Client: The target is an HPt domain-containing protein from Heterosigma akashiwo, with this sequence: MASSKEKKDDDEIIGWEAALEQCAGDEEFLQELLQDFSVETAAHFQALQKAVDALTPEDTAGDEADAIRRAAHSIKGAAANLMCNKLRDAAQSLEKTGMQGVSGEIEGDSFIELATEGLATLESEVKALDEELAERGIQ

The starting design is a 66-residue minibinder: VSARRARRRLSPQMEALVRRAAEALGMDYERLSPAQLRRIARFLRRFSPSFQPLVVRRLRKRLRRQ

Structure prediction before any mutation:
Amino acid sequence: MASSKEKKDDDEIIGWEAALEQCAGDEEFLQELLQDFSVETAAHFQALQKAVDALTPEDTAGDEADAIRRAAHSIKGAAANLMCNKLRDAAQSLEKTGMQGVSGEIEGDSFIELATEGLATLESEVKALDEELAERGIQ
Amino acid sequence: VSARRARRRLSPQMEALVRRAAEALGMDYERLSPAQLRRIARFLRRFSPSFQPLVVRRLRKRLRRQ
């Protein structure tokens, strides 16, 4: 790959050139890995949705805040490995919100509002990823 | 000889992953050259430790074609 193809694409859903380089130029392998990633991300998102739905203002530092942190962390890590920078950033923000709940730094209705907002942002990026994969014939 | 030394430089976790990856590629781990071993390990190290097992699992699913 020529070095003159430097990316300006922090707006890309998937950094295709970088992701292909990550996979040593094996396009079929990259596509298969993205399919696996999409399935696993959907499962983590369902866990996030369940945790956010279970929140109450009286208990925003317990198991549900930690579940939010853990599932967001998993999405962030996988997205980083496959150059899905917007999804990674959305997951990182929600992971931070989850940590703030666990620590008690943010609590009650304020926490629920932030977690709900972060979940909506993450959902938007998951949908954008799935649409990108569908457009490429991967899903 | 030289491959044995290269294998000892791998962490236990990386060694296990390289073994599984080599098998998925239709190779005999015990007969890998040092160059082959380093190539597999370098490829896996492109990914974070938590992601490497998913990469190896995908390699296994391609077994019949590679």

What does the site look like?

Consultant: The target offers a nonpolar patch around Phe29, Leu33, Ala78 and Leu82, bordered by polar Gln22 and Asn81 and by acidic Asp26, Glu28, Glu32, Asp36 and Glu40. The binder meets it with its third and fourth helices and the loop between them. All structures and shifts in binding here come from computation, not measurement.

Client: What does Leu54Lys do in the binder?

Consultant: This mutant is expected to be a much weaker binder. Leu54, in the fourth helix, rests against the target's Leu33 and Glu40. Lysine puts a charge in place of a nonpolar side chain, but the mutant has no reliable placement on the target, so the cause is uncertain. The starting design stays.

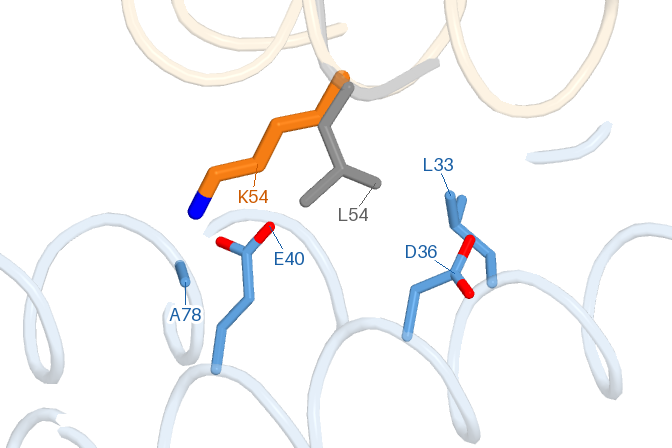
Leu54Lys near the target's Leu33 and Glu40, with the old side chain gray, the new one orange and target residues blue. These views use one predicted model apiece and draw its polar contacts as dashes; only those that persist from model to model count as bonds in the text.

Client: And Phe47Trp/Val55Asp/Arg62Tyr?

Consultant: A much weaker binder is expected, with no dependable bound structure. Originally, the loop's Phe47 touches the target's Gln22, while in the fourth helix Val55 meets Phe29 and Arg62 forms salt bridges to Asp26, Glu28 and Glu32. Putting an acid beside an aromatic ring and removing a well-paired positive charge could both hurt.

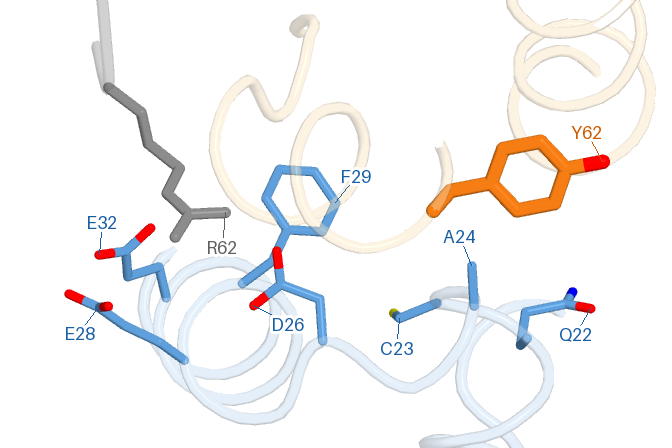
Arg62Tyr beside the target's Asp26, Glu28, Phe29 and Glu32.

Client: What about Phe43Leu/Arg46Asn/Leu54Lys?

Consultant: This is expected to be a stronger binder, and it becomes the best design so far. In the third helix, Leu43 keeps phenylalanine's contact with the target's Cys23 but not Ala24. Asn46 hydrogen-bonds to the backbone of the target's Gln22, where arginine reached that of Glu21. Lys54 trades leucine's packing for a salt bridge to Glu40. The binder's Phe47 also gains contact with Asn81, while its Phe51 loses Leu33.

Since Leu54Lys fares badly alone, its effect seems to depend on its companions, and no single change can take the credit.

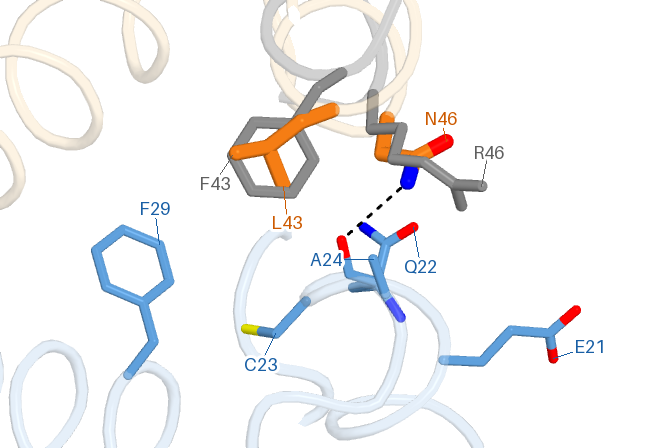
Arg46Asn and Phe43Leu with the target's Glu21, Gln22, Cys23 and Ala24.

Client: With those changes carried forward, how does Ser48Asp fare?

Consultant: It is expected to bind far more weakly. Ser48, in the loop, hydrogen-bonds to the target's Asn81 through both backbone and side chain. Aspartate is charged and lacks serine's hydrogen-donating hydroxyl, which may upset that pairing, though the mutant's position is unresolved.

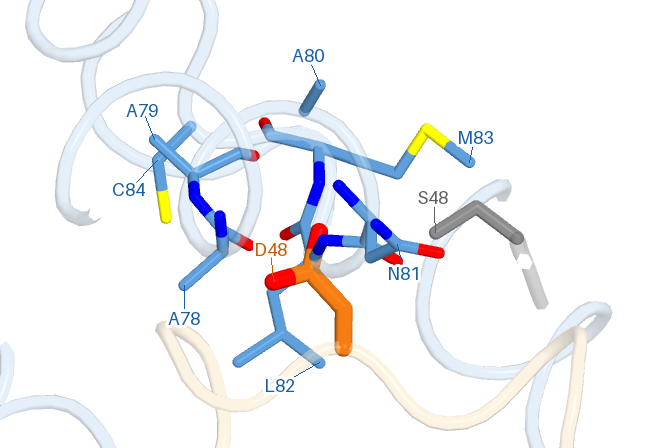
Ser48Asp near the target's Asn81 and Leu82.

Client: What happens with Val55Trp?

Consultant: The expectation is a much weaker binder. Val55 lies against the target's Phe29, and with tryptophan no trustworthy complex emerges. Both side chains are hydrophobic, so the likely trouble is fitting a large ring into a space suited to valine.

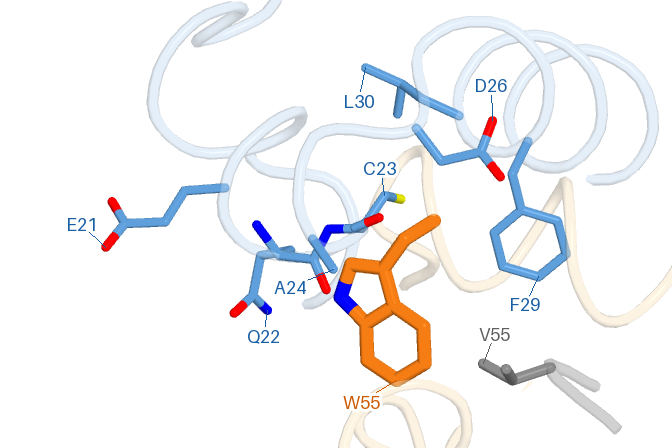
Val55Trp near the target's Cys23 and Phe29.

Client: And Val55Ala/Arg58Lys/Leu59Met?

Consultant: Predicted binding falls sharply, and the arrangement becomes uncertain. All these fourth-helix positions touch the target's Phe29, and Arg58 also lies along Glu32 and Leu33 and pairs with Asp36. Each change keeps its chemical class, which suggests that shape matters here too.

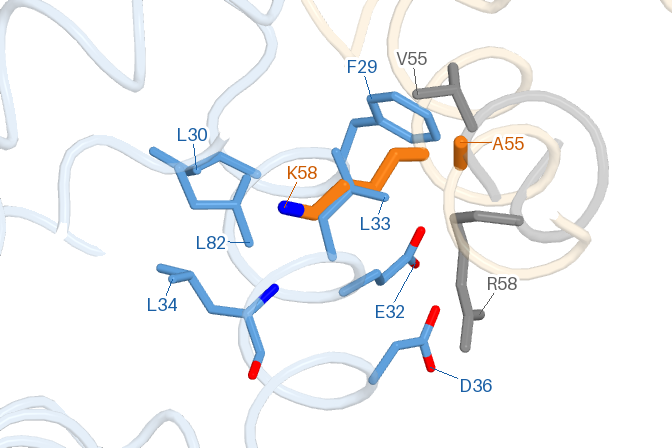
Arg58Lys and Val55Ala with the target's Phe29, Glu32, Leu33 and Asp36.

Client: How about Asn46Val?

Consultant: That mutant is expected to be a far weaker binder. Valine still touches the target's Gln22 and bonds to it through its own backbone, but its nonpolar side chain cannot make asparagine's hydrogen bond to the Gln22 backbone. That bond may steady the wider interface, since the binder's Leu43 also loses its packing against Cys23, as does Arg62 against Glu32.

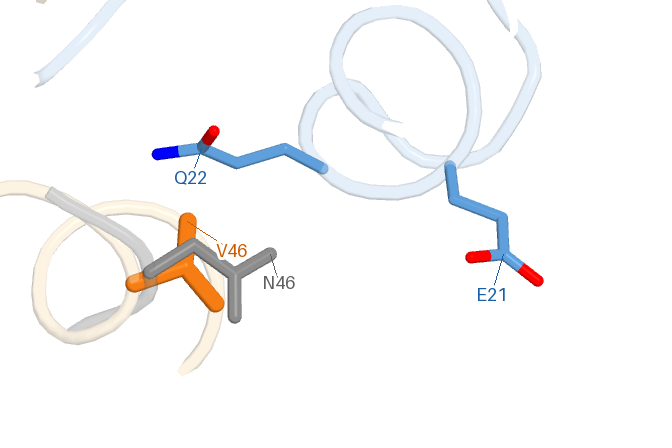
Asn46Val beside the target's Glu21 and Gln22.

Client: What comes of Ser48Asn/Arg57Leu/Arg62Asp?

Consultant: A much weaker binder is expected. Asn48 preserves the hydrogen bonds to the target's Asn81, but Leu57 gives up arginine's salt bridge to Glu40. Asp62 loses arginine's salt bridges and sits near the target's Asp26, where like charges probably repel.

The binder also shifts. Its Val55 leaves Phe29 and its Arg58 stops resting on Glu32 and Leu33, while Phe47 picks up Phe29, and Phe51 and Lys54 reach Leu33. The new contacts apparently do not compensate.

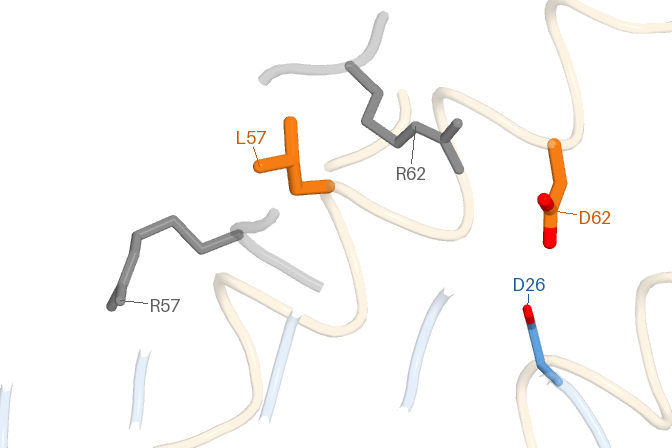
Arg62Asp and Arg57Leu, shown with the target's Asp26.

Client: And Phe51Ile/Arg57Tyr/Arg58Gln?

Consultant: Binding is predicted to be far weaker, with no settled placement. Phe51, in the fourth helix, nestles against the target's Ala78, Asn81 and Leu82, while Arg57 and Arg58 pair with Glu40 and Asp36. The ring and both charges go at once, so their effects cannot be separated.

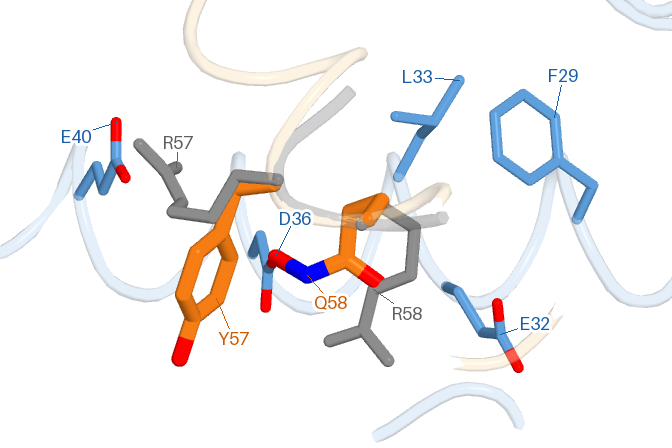
Arg58Gln and Arg57Tyr near the target's Phe29, Asp36 and Glu40.

Client: What does Asn46Glu/Arg57Glu/Leu59Phe give?

Consultant: It is expected to be a much weaker binder. The original residues meet the target's Gln22, Glu40 and Phe29 respectively. Added acids could be repelled by this acidic site, and phenylalanine might crowd Phe29, but the modelled complex is too uncertain to tell.

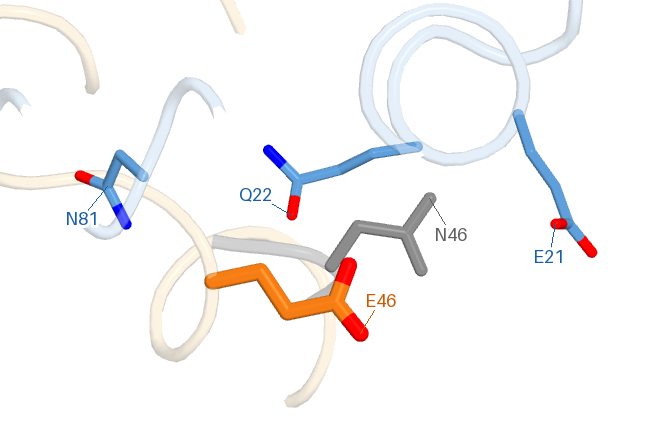
Asn46Glu with the target's Glu21, Gln22 and Asn81.

Client: What about Phe51Gln alone?

Consultant: Expected binding drops steeply, and the binder finds no clear position. Flexible, polar glutamine probably cannot replace the broad nonpolar face that phenylalanine presents to the target's Ala78, Asn81 and Leu82.

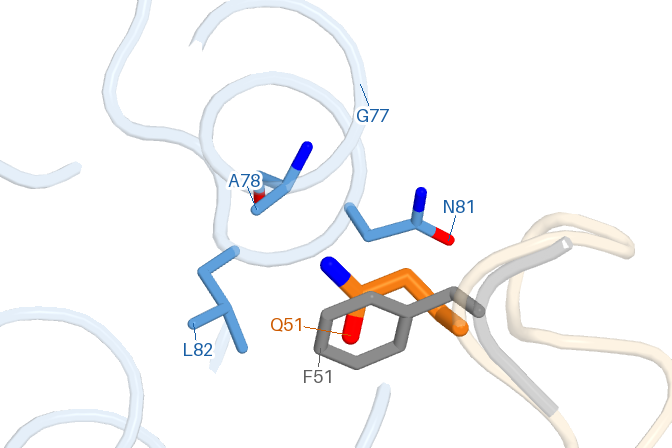
Phe51Gln beside the target's Ala78, Asn81 and Leu82.

Client: And Leu63Ala?

Consultant: This mutant is expected to be a much stronger binder, making it the best design so far. Neither leucine nor alanine at this fourth-helix position keeps a consistent contact with the target, and the binder's Arg57 even loses its salt bridge to Glu40. The contacts do not explain the gain.

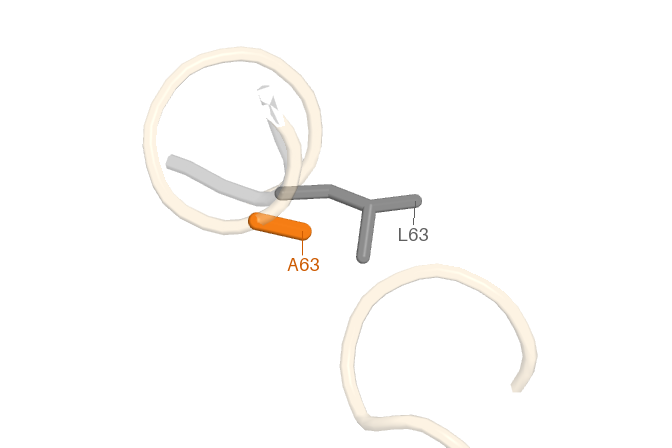
Leu63Ala, with no target residue near enough to be drawn.

Client: Keeping Ala63, what does Ser48Ala/Leu59Asn/Arg62Glu do?

Consultant: A far weaker binder is expected, without a credible bound arrangement. Alanine removes the hydroxyl that bonds to the target's Asn81, asparagine puts a polar group where leucine meets Phe29, and glutamate reverses the charge facing Asp26, Glu28 and Glu32. Any of these could contribute.

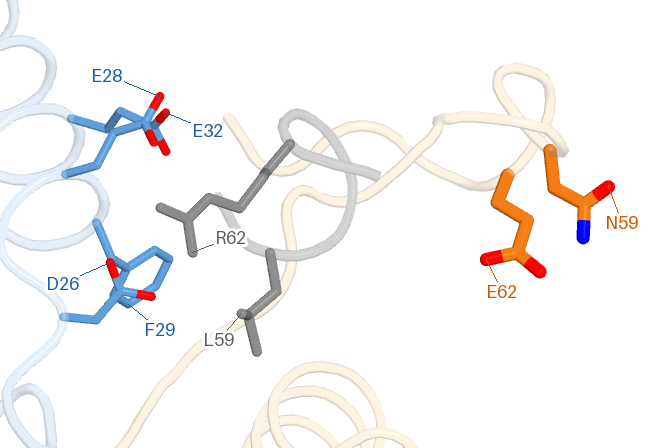
Arg62Glu and Leu59Asn near the target's Asp26, Glu28, Phe29 and Glu32.

Client: How does Arg58Glu compare?

Consultant: It is expected to be a weaker binder than the best design so far. Glutamate still lies against the target's Phe29 and Leu33, but loses Glu32, and the salt bridge to Asp36 becomes a close approach of like charges. The retained packing may soften the cost of that repulsion.

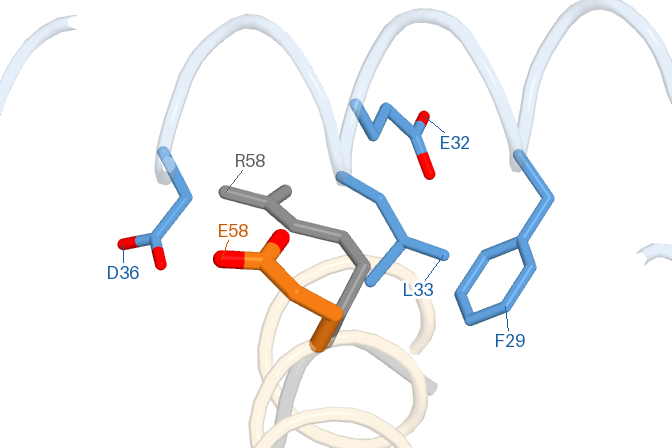
Arg58Glu among the target's Phe29, Glu32, Leu33 and Asp36.

Client: What happens with Phe51His?

Consultant: The prediction is a much weaker binder whose placement is unclear. Histidine keeps a flat ring, but a smaller and more polar one. Together with the glutamine mutant, this suggests that the target's surface at Ala78 and Leu82 prefers a hydrophobic partner.

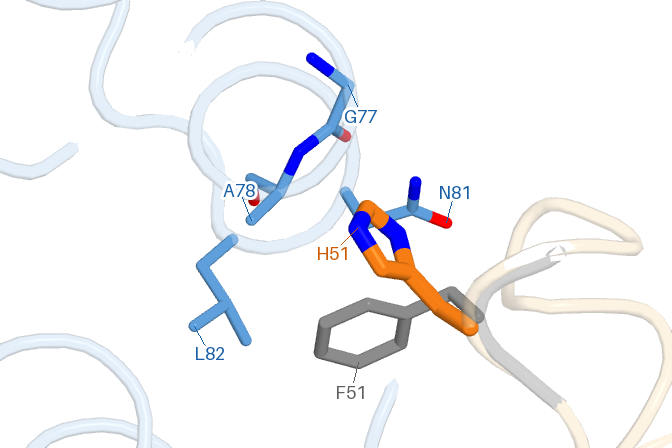
Phe51His beside the target's Ala78, Asn81 and Leu82.

Client: And Phe47Leu?

Consultant: It is expected to bind much more weakly. In the best design so far, Phe47 reaches from the loop to the target's Gln22, Leu33 and Asn81. Leucine may be too small to span them, although its own contacts cannot be assigned reliably.

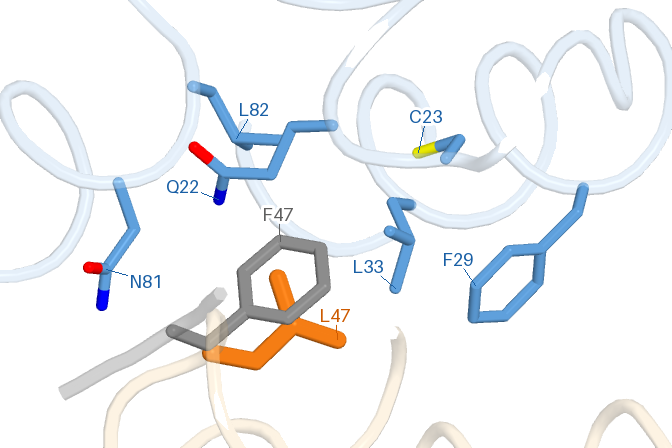
Phe47Leu with the target's Gln22, Leu33 and Asn81.

Client: What about Ser48Pro?

Consultant: A much weaker binder is expected, with no well-defined complex. Proline has neither a hydroxyl nor a backbone amide hydrogen, and it restricts the loop's shape, so it plausibly disrupts serine's hydrogen bonding to the target's Asn81.

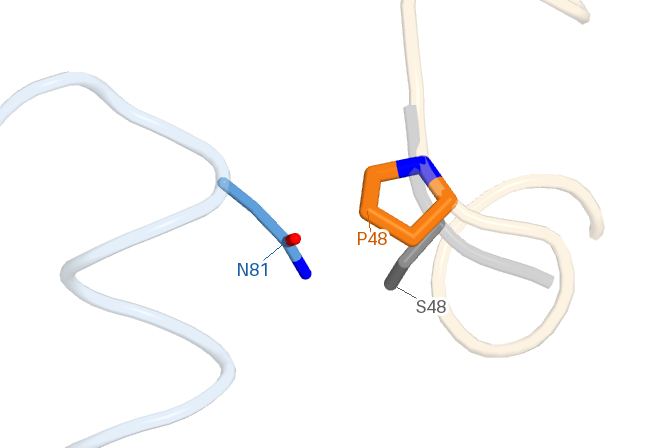
Ser48Pro next to the target's Asn81.

Client: Which design comes out best overall?

Consultant: The one carrying Phe43Leu/Arg46Asn/Leu54Lys/Leu63Ala. It is expected to be a much stronger binder than the start, and its interface is modelled with confidence. Its sequence is: VSARRARRRLSPQMEALVRRAAEALGMDYERLSPAQLRRIARLLRNFSPSFQPKVVRRLRKRARRQ

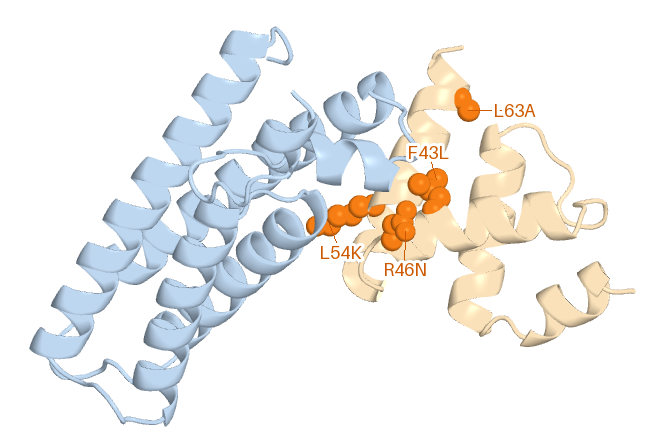
The whole final complex, with the target pale blue, the binder pale orange and side chains that differ from the start as orange spheres.

Client: So what does this target want from a binder?

Consultant: The predictions favor a closely fitted hydrophobic center. That means phenylalanine at binder positions 47 and 51, together covering the target's Leu33, Ala78, Asn81 and Leu82, with the modestly sized Val55 and Leu59 against its Phe29. Alongside, they favor small hydrogen-bonding side chains: Asn46 for the target's Gln22 and Ser48 for its Asn81.

Facing the acidic border, they favor positive charge. The binder's Lys54 pairs with Glu40, Arg58 with Asp36, and Arg62 with Asp26, Glu28 and Glu32, and in the final model Arg65 also reaches Glu32. Lys54 is favored only in the company of Leu43 and Asn46, while Ala63 helps without steadily touching the target.

They argue against acids at binder positions 48 and 58, and probably 62, though that evidence comes only from combined changes. They also disfavor polar residues at 51, tryptophan's bulk at 55, leucine at 47, valine at 46 and proline at 48.